User: What surface does my minibinder cover on the 16S rRNA methyltransferase RsmD from the Bacteroidota/Chlorobiota group?

Target: MRIIAGRFRRKTLRAPQGHLTRPTTDRTRESLFHLVESRMDLEGADVLDLFAGTGALGLEAISRGAAAVTFVELQGPVLAYARENARALGVEEACVFIRGDAVAYLRRYSGPPFDLILADPPYDLPELPQLPEMAFPHLKPHGLFVLEHDKRHKFEGHPHLDTSRRYGRTIVSVFRPQPVKR

Starting binder: MTDYEERRTYQILSVFAFRLAQFDPERADEYAERLREIFRRRGIEAAVEEAERLIAELRARGPDPSFLDEEGFDAALGIARRLAERARERR

Backbone model:
């Protein structure tokens, strides 16, 4: 697994299971950030990475110019990898690391809104269909909620859906906090 | 205080509020507003002190939640202290 573009392009991120870099995963991250950057400027952005894992999405955002990222991860040992990856890149000061349930975090979040909220949840998360609605109150008016999911969930016709793109078995859906005009 | 530093401060206060909510979810909104109010009136150092005091009180009432991450929380405290130090240096 590696950073695709920006300040830290080609830097390797460590993960718990040894060799975790997969060509399709890197391509999905690249494509996800192309969707984001075509819709907003990441320079100076405040970002939330809700199901952070080893930090790949949030650290990619920092590499592309984001000013700050909050990482939420339920599993302490996994979050430790995200923290060590940030430290190895020298960006730990721009990061906040929270061990917690991402749904509980969204329900209780009380800080400033974000420019970008990223979510790569387990595909069987019961709350997955409601994640966009939970995220909208915590976005700036121009902000985006970006959700990775699979074909078990469909958002066609959703009033806030900006776009949806399929990359192999992964679908990336982009939502806005206001209804999208047709 | 710069716009960036102010945003970072409120982000850090939200970390403290979330920690308090992990101990006592029933009062999550109360903790969040209390820390913001203290920050607005007395600055970040006072808000950090209040968060730590409240956590100590909640720990005295019963066992810690099993899912806490002290290293991540300590890192957030470090950021808060550096923000407080920069604020003092501007006086």
């Amino acid at each position: 697994m590696r950073i695709i573009a920006g300040r830290f392009r080609r830097k390797t991120l460590r993960a718990p299971q040894g060799h975790l870099t997969r060509p399709t995963t890197d391509r999905t991250r690249e494509s996800l950030f192309h969707l984001v950057e075509s819709r907003m400027d990441l320079e100076g952005a405040d970002v939330l990475d809700l199901f952070a894992g080893t930090g790949a999405l949030g650290l990619e955002a920092i590499s592309r110019g984001a000013a700050a990222v909050t990482f939420v991860e339920l599993q302490g040992p996994v979050l430790a990898y995200a923290r060590e990856n940030a430290r190895a890149l020298g960006v730990e000061e721009a990061c906040v690391f929270i061990r917690g349930d991402a749904v509980a975090y969204l329900r209780r979040y009380s800080g400033p809104p974000f420019d970008l909220i990223l979510a790569d949840p387990p595909y069987d998360l019961p709350e997955l269909p409601q994640l966009p609605e939970m995220a909208f109150p915590h976005l700036k008016p121009h902000g985006l909620f970006v959700l990775e999911h699979d074909k078990r969930h469909k958002f066609e016709g959703h009033p806030h859906l900006d776009t949806s793109r399929r990359y192999g078995r992964t679908i990336v859906s982009v939502f806005r906090p206001q209804p999208v005009k047709r | 205080m710069t716009d960036y530093e102010e945003r970072r401060t409120y982000q850090i206060l939200s970390v403290f509020a979330f920690r308090l909510a992990q101990f006592d979810p029933e009062r999550a909104d109360e903790y969040a507003e209390r820390l913001r109010e203290i920050f607005r009136r007395r600055g970040i150092e006072a808000a950090v002190e209040e968060a730590e005091r409240l956590i100590a009180e909640l720990r005295a009432r019963g066992p810690d939640p099993s899912f806490l991450d002290e290293e991540g929380f300590d890192a957030a405290l470090g950021i808060a202290r550096r923000l407080a130090e920069r604020a003092r240096e501007r006086r």

Advisor: It covers a strand bearing the target's hydrophobic V96 and I98, the neighboring helix and loop from Y105 to P112, and charged residues including D46, R83 and E93. All structures and binding effects here are computed, not measured.

User: What is the expected effect of Q22R+A28V?

Advisor: Binding is expected to fall sharply. Binder Q22 hydrogen-bonds to the target's R99 backbone, and A28 rests against target R108. With both enlarged, the candidate has no reliable placement, possibly through crowding.

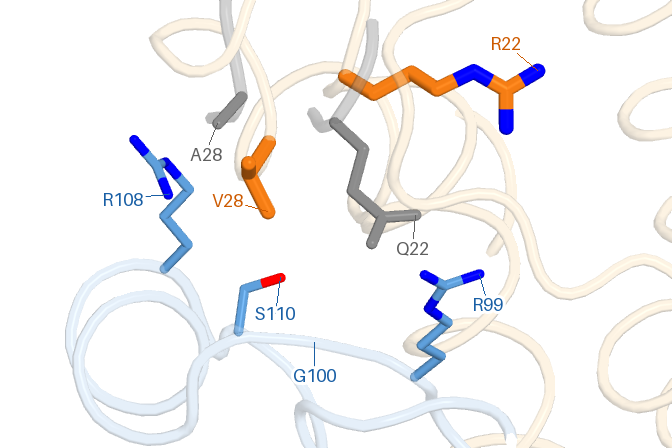
Q22R+A28V near target R99 and R108, with old side chains gray, new ones orange and target residues blue. These views use one predicted model apiece and draw its polar contacts as dashes; the text goes by what most predictions agree on, which may be fewer bonds.

User: Tighter or looser after Y4E+F18K?

Advisor: Much looser, as predicted. In the binder's first helix, Y4 lies against target A67, and F18 against target I98 and Y105. Charges probably suit these nonpolar contacts poorly, and no convincing complex emerges.

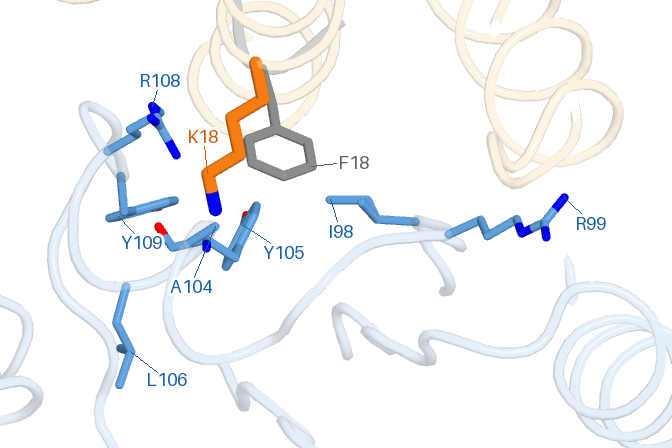
F18K, overlaid on the incumbent's pose, near target I98 and Y105.

User: Would R7K+F18P be worth keeping?

Advisor: No, predicted binding declines steeply, with no dependable pose. Lysine could in principle preserve binder R7's salt bridge to target D46, but proline removes F18's ring and may disrupt the helix.

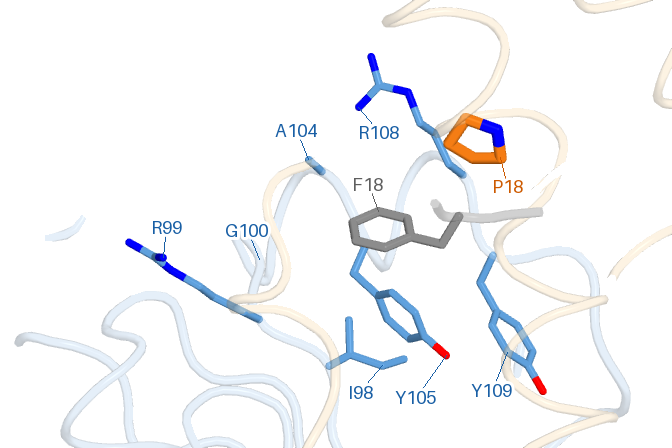
F18P, overlaid on the incumbent's pose, near target I98 and Y105.

User: What should I expect from I12H+R36L?

Advisor: Expect much weaker binding. Binder I12 grazes target V96, while R36, in the second helix, hydrogen-bonds to the target's S110 backbone. Leucine's side chain cannot do that, which may contribute, though the candidate's placement is uncertain.

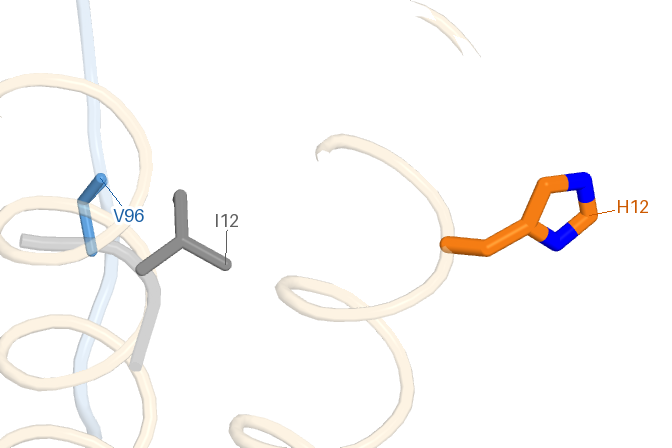
I12H, overlaid on the incumbent's pose, near target V96.

User: Does R8L+D69E tighten or loosen binding?

Advisor: It loosens predicted binding greatly. Binder R8 hydrogen-bonds to the target's E93 backbone, and loop residue D69 pairs with target R83. Losing arginine's donors or lengthening the acid could matter, but no trustworthy structure shows which.

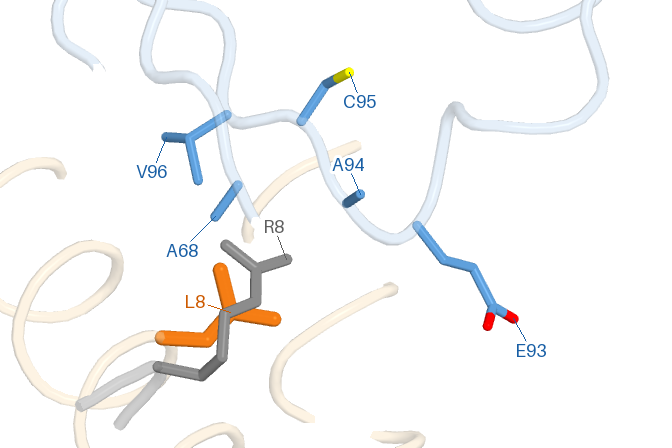
R8L near target E93 and A94.

User: Is F67R+R82Y worth adopting?

Advisor: No, modelled binding is far worse and the pose unresolved. Binder F67 bonds to target R99 through its loop backbone, and R82, in the fourth helix, forms a salt bridge with target E93. Tyrosine lacks the charge for that pairing.

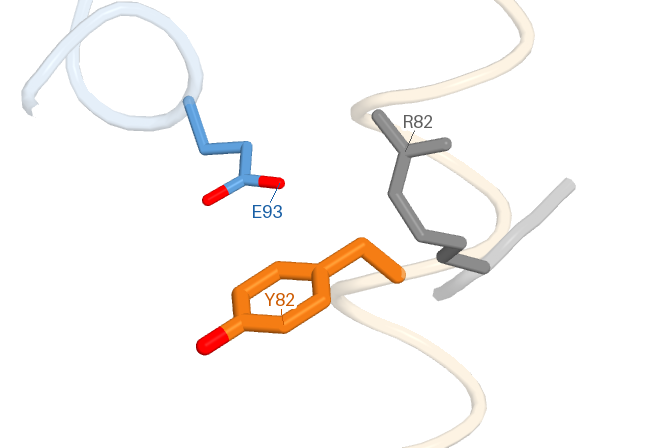
R82Y near target E93.

User: How is R36K+F67G expected to affect binding?

Advisor: It is expected to enhance binding, so this candidate replaces the start as the incumbent. Binder K36 keeps the bond to the target's S110 backbone, while G67 only brushes target R99. Binder Y4's packing and Q22's hydrogen bond disappear, so the contacts do not explain the gain.

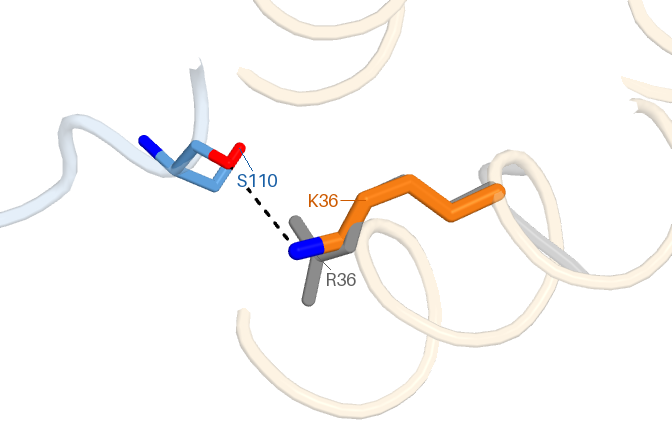
R36K near target S110.

User: Tighter or looser with F18I+E33A?

Advisor: Far looser in the prediction, with no settled pose. Binder E33, in the second helix, has no steady target contact, so suspicion falls on F18. Isoleucine is hydrophobic too, but may not span target I98 and Y105 as the ring does.

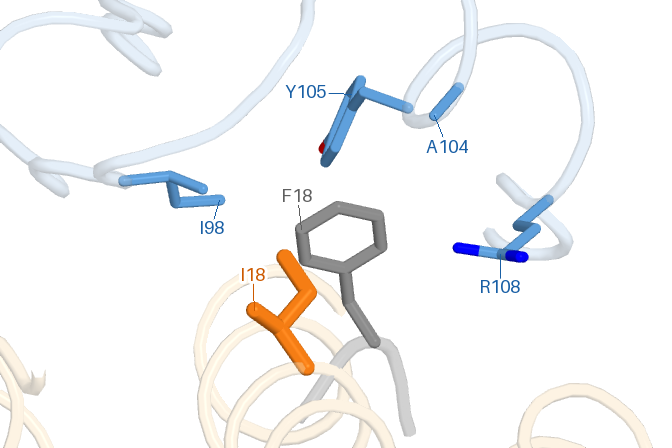
F18I near target I98 and Y105.

User: Would I12L+A28G be worth carrying forward?

Advisor: Yes, predicted binding improves, making this the incumbent. Before and after, the two positions only skim target V96 and R108, respectively. Elsewhere, binder V15 gains packing against target V96, F18 reaches target A104, and Q22 recovers its hydrogen bond, suggesting that the first helix settles more closely.

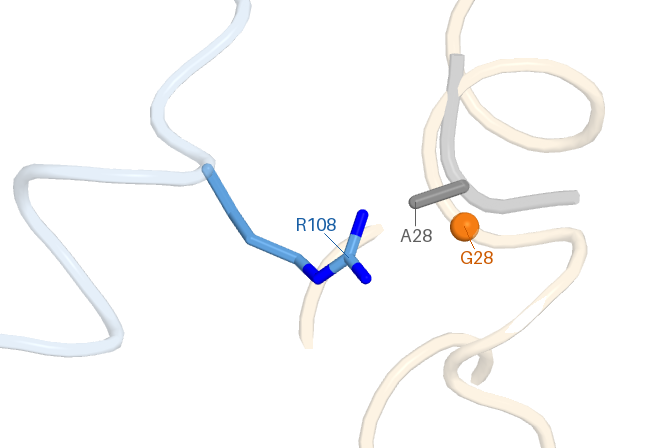
A28G near target R108.

User: What effect should V15M+F18E have?

Advisor: It is expected to diminish binding greatly, and the candidate cannot be placed reliably. Binder V15 and F18 both cover target I98. Methionine may crowd that patch, while glutamate would bring charge onto nonpolar surface.

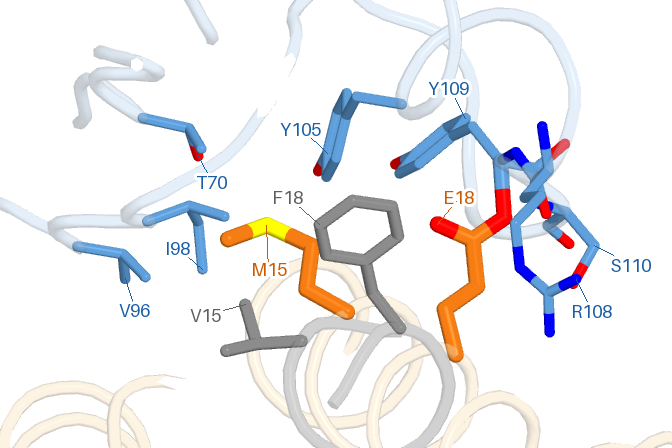
V15M+F18E near target V96, I98 and Y105.

User: Is binding tighter or looser after K36L+G72E?

Advisor: Much looser, by computation. Binder E72, in the fourth helix, turns glycine's glancing contacts into a salt bridge with target R83 and a bond to the target's R99 backbone. However, binder D69 loses its own bridge to R83, and binder positions 25, 36 and 67 lose hydrogen bonds. The new contacts apparently fail to repay those losses.

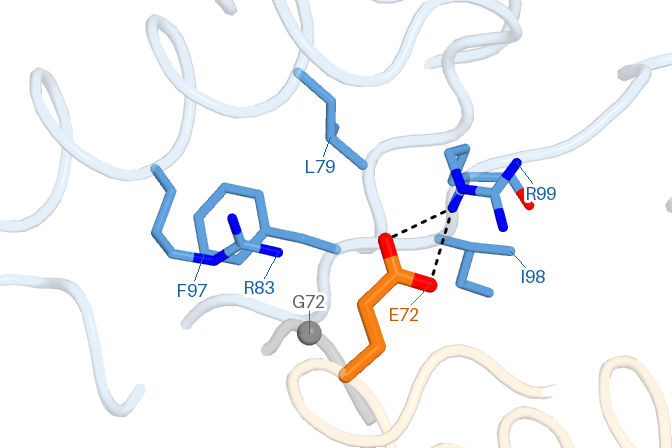
G72E near target R83 and R99.

User: Should I keep Q11F+S14Y?

Advisor: No, predicted binding drops heavily, leaving no credible pose. In the binder's first helix, Q11 hydrogen-bonds to target D46 and S14 sits against target Y109. Phenylalanine cannot supply that bond, and two added rings may be too bulky.

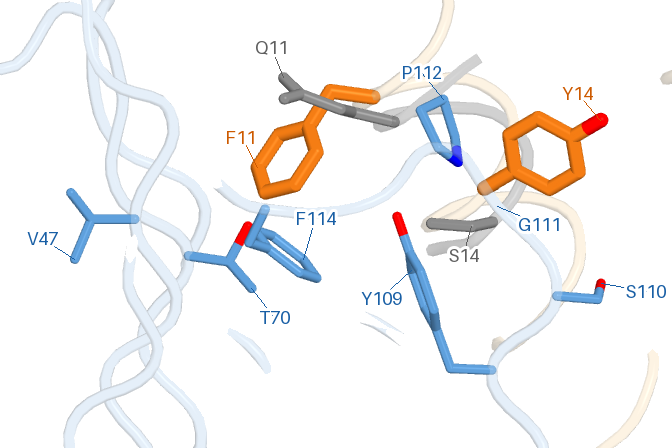
Q11F+S14Y near target Y109 and P112.

User: What is the expected effect of S14M+V15A?

Advisor: Binding is expected to strengthen, and this becomes the incumbent. Binder M14 extends serine's contact with target Y109 to S110 and G111, while A15 keeps target I98 but gives up V96. Binder Y4 and R8 regain packing, though Q11 loses some. A flexible chain beside a small one may seat the helix better, but neither substitution is tested alone.

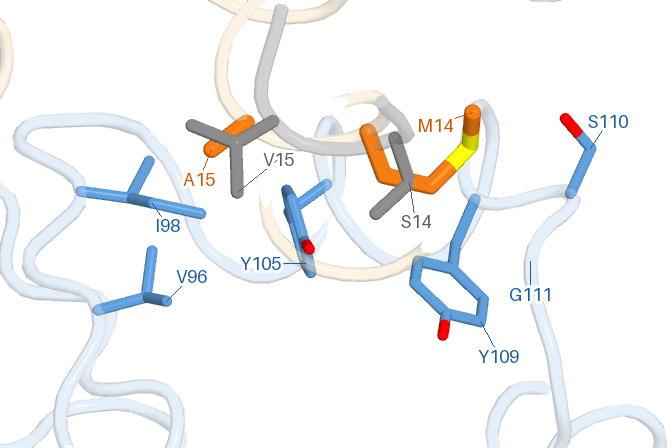
S14M+V15A near target I98, Y109, S110 and G111.

User: Tighter or looser after G28Y+G67D?

Advisor: Predicted to be much looser. Unlike glycine, binder Y28 presses against target R108 and bonds to its backbone, while D67 retains the incumbent's backbone bond to target R99. Binder A21 loses its packing against R108, but the contacts hardly explain so large a decline.

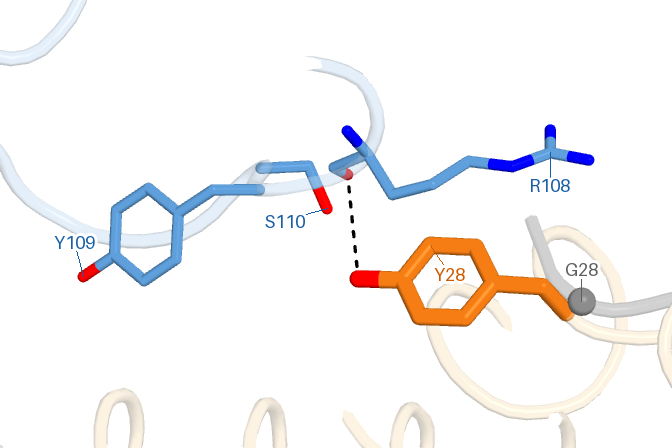
G28Y near target R108.

User: Would F18Y+E33G be worth adopting?

Advisor: No, computed binding falls sharply, with no clear placement. Binder F18 nestles among target I98, A104, Y105 and R108, where an added hydroxyl may fit poorly. Binder E33 merely grazes target S110, though glycine could destabilize its helix.

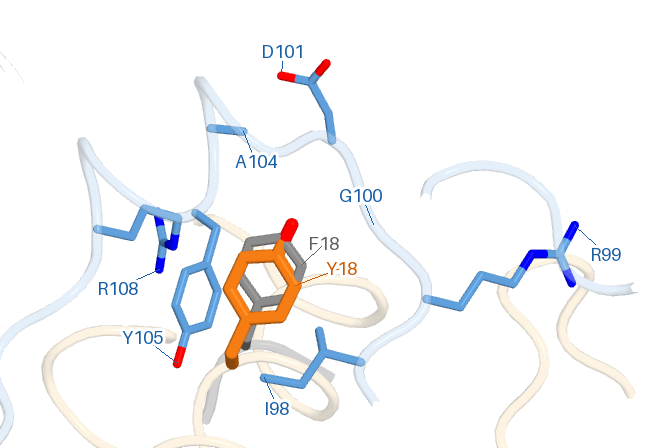
F18Y near target I98, A104 and Y105.

User: What should I expect from F18Y+K36Y?

Advisor: Expect far weaker binding, again without a reliable pose. Besides altering the ring at 18, this replaces binder K36, which hydrogen-bonds to both the backbone and side chain of target S110. Either substitution could be responsible.

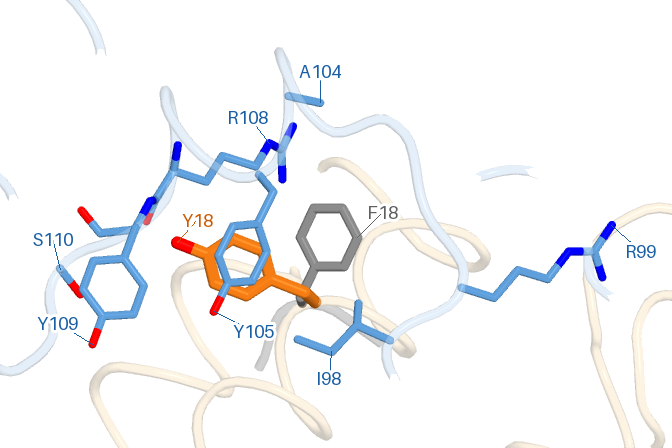
F18Y near target I98, Y105 and R108.

User: Does Y4L+D29E make binding tighter or looser?

Advisor: Much looser in the model, with the arrangement uncertain. Binder Y4 hydrogen-bonds to the target's A67 backbone, and D29, in the second helix, pairs with target R108. Leucine lacks the hydroxyl, and glutamate's extra length may misalign the salt bridge.

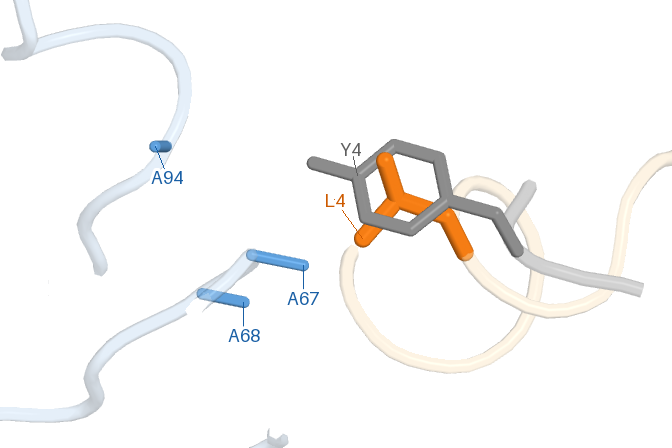
Y4L near target A67.

User: Which design is best overall?

Advisor: The incumbent, carrying I12L+S14M+V15A+A28G+R36K+F67G, is predicted to bind far better than the start, with a confidently modelled interface.

Final binder: MTDYEERRTYQLLMAFAFRLAQFDPERGDEYAERLKEIFRRRGIEAAVEEAERLIAELRARGPDPSGLDEEGFDAALGIARRLAERARERR

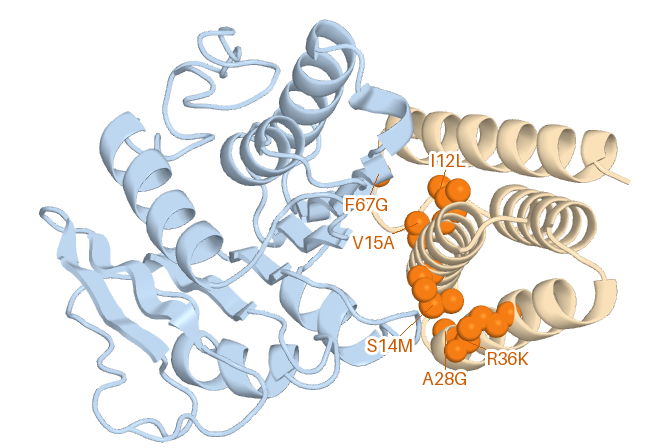
The final complex, with the target pale blue, the binder pale orange and side chains that differ from the start as orange spheres.

User: What does this target want from a binder?

Advisor: The predictions favor a first helix with a nonpolar face: phenylalanine at 18 against target I98, A104, Y105 and R108, flexible methionine at 14 along the target's Y109 loop, small alanine at 15 over target I98, and leucine at 12 beside target V96. Glycine is favored at binder positions 28 and 67.

Around that core, they favor hydrogen bonds from binder Y4, R8, Q22 and K36 to the target backbone, and salt bridges from binder R7, D29, E71 and R82 to target D46, R108, R83 and E93, respectively.

Because substitutions come in pairs, individual preferences are inferences. Still, the predictions argue against replacing binder F18, even with tyrosine, enlarging position 28, removing the positive charge at 36, or adding contacts at the expense of that polar network without checking the whole interface.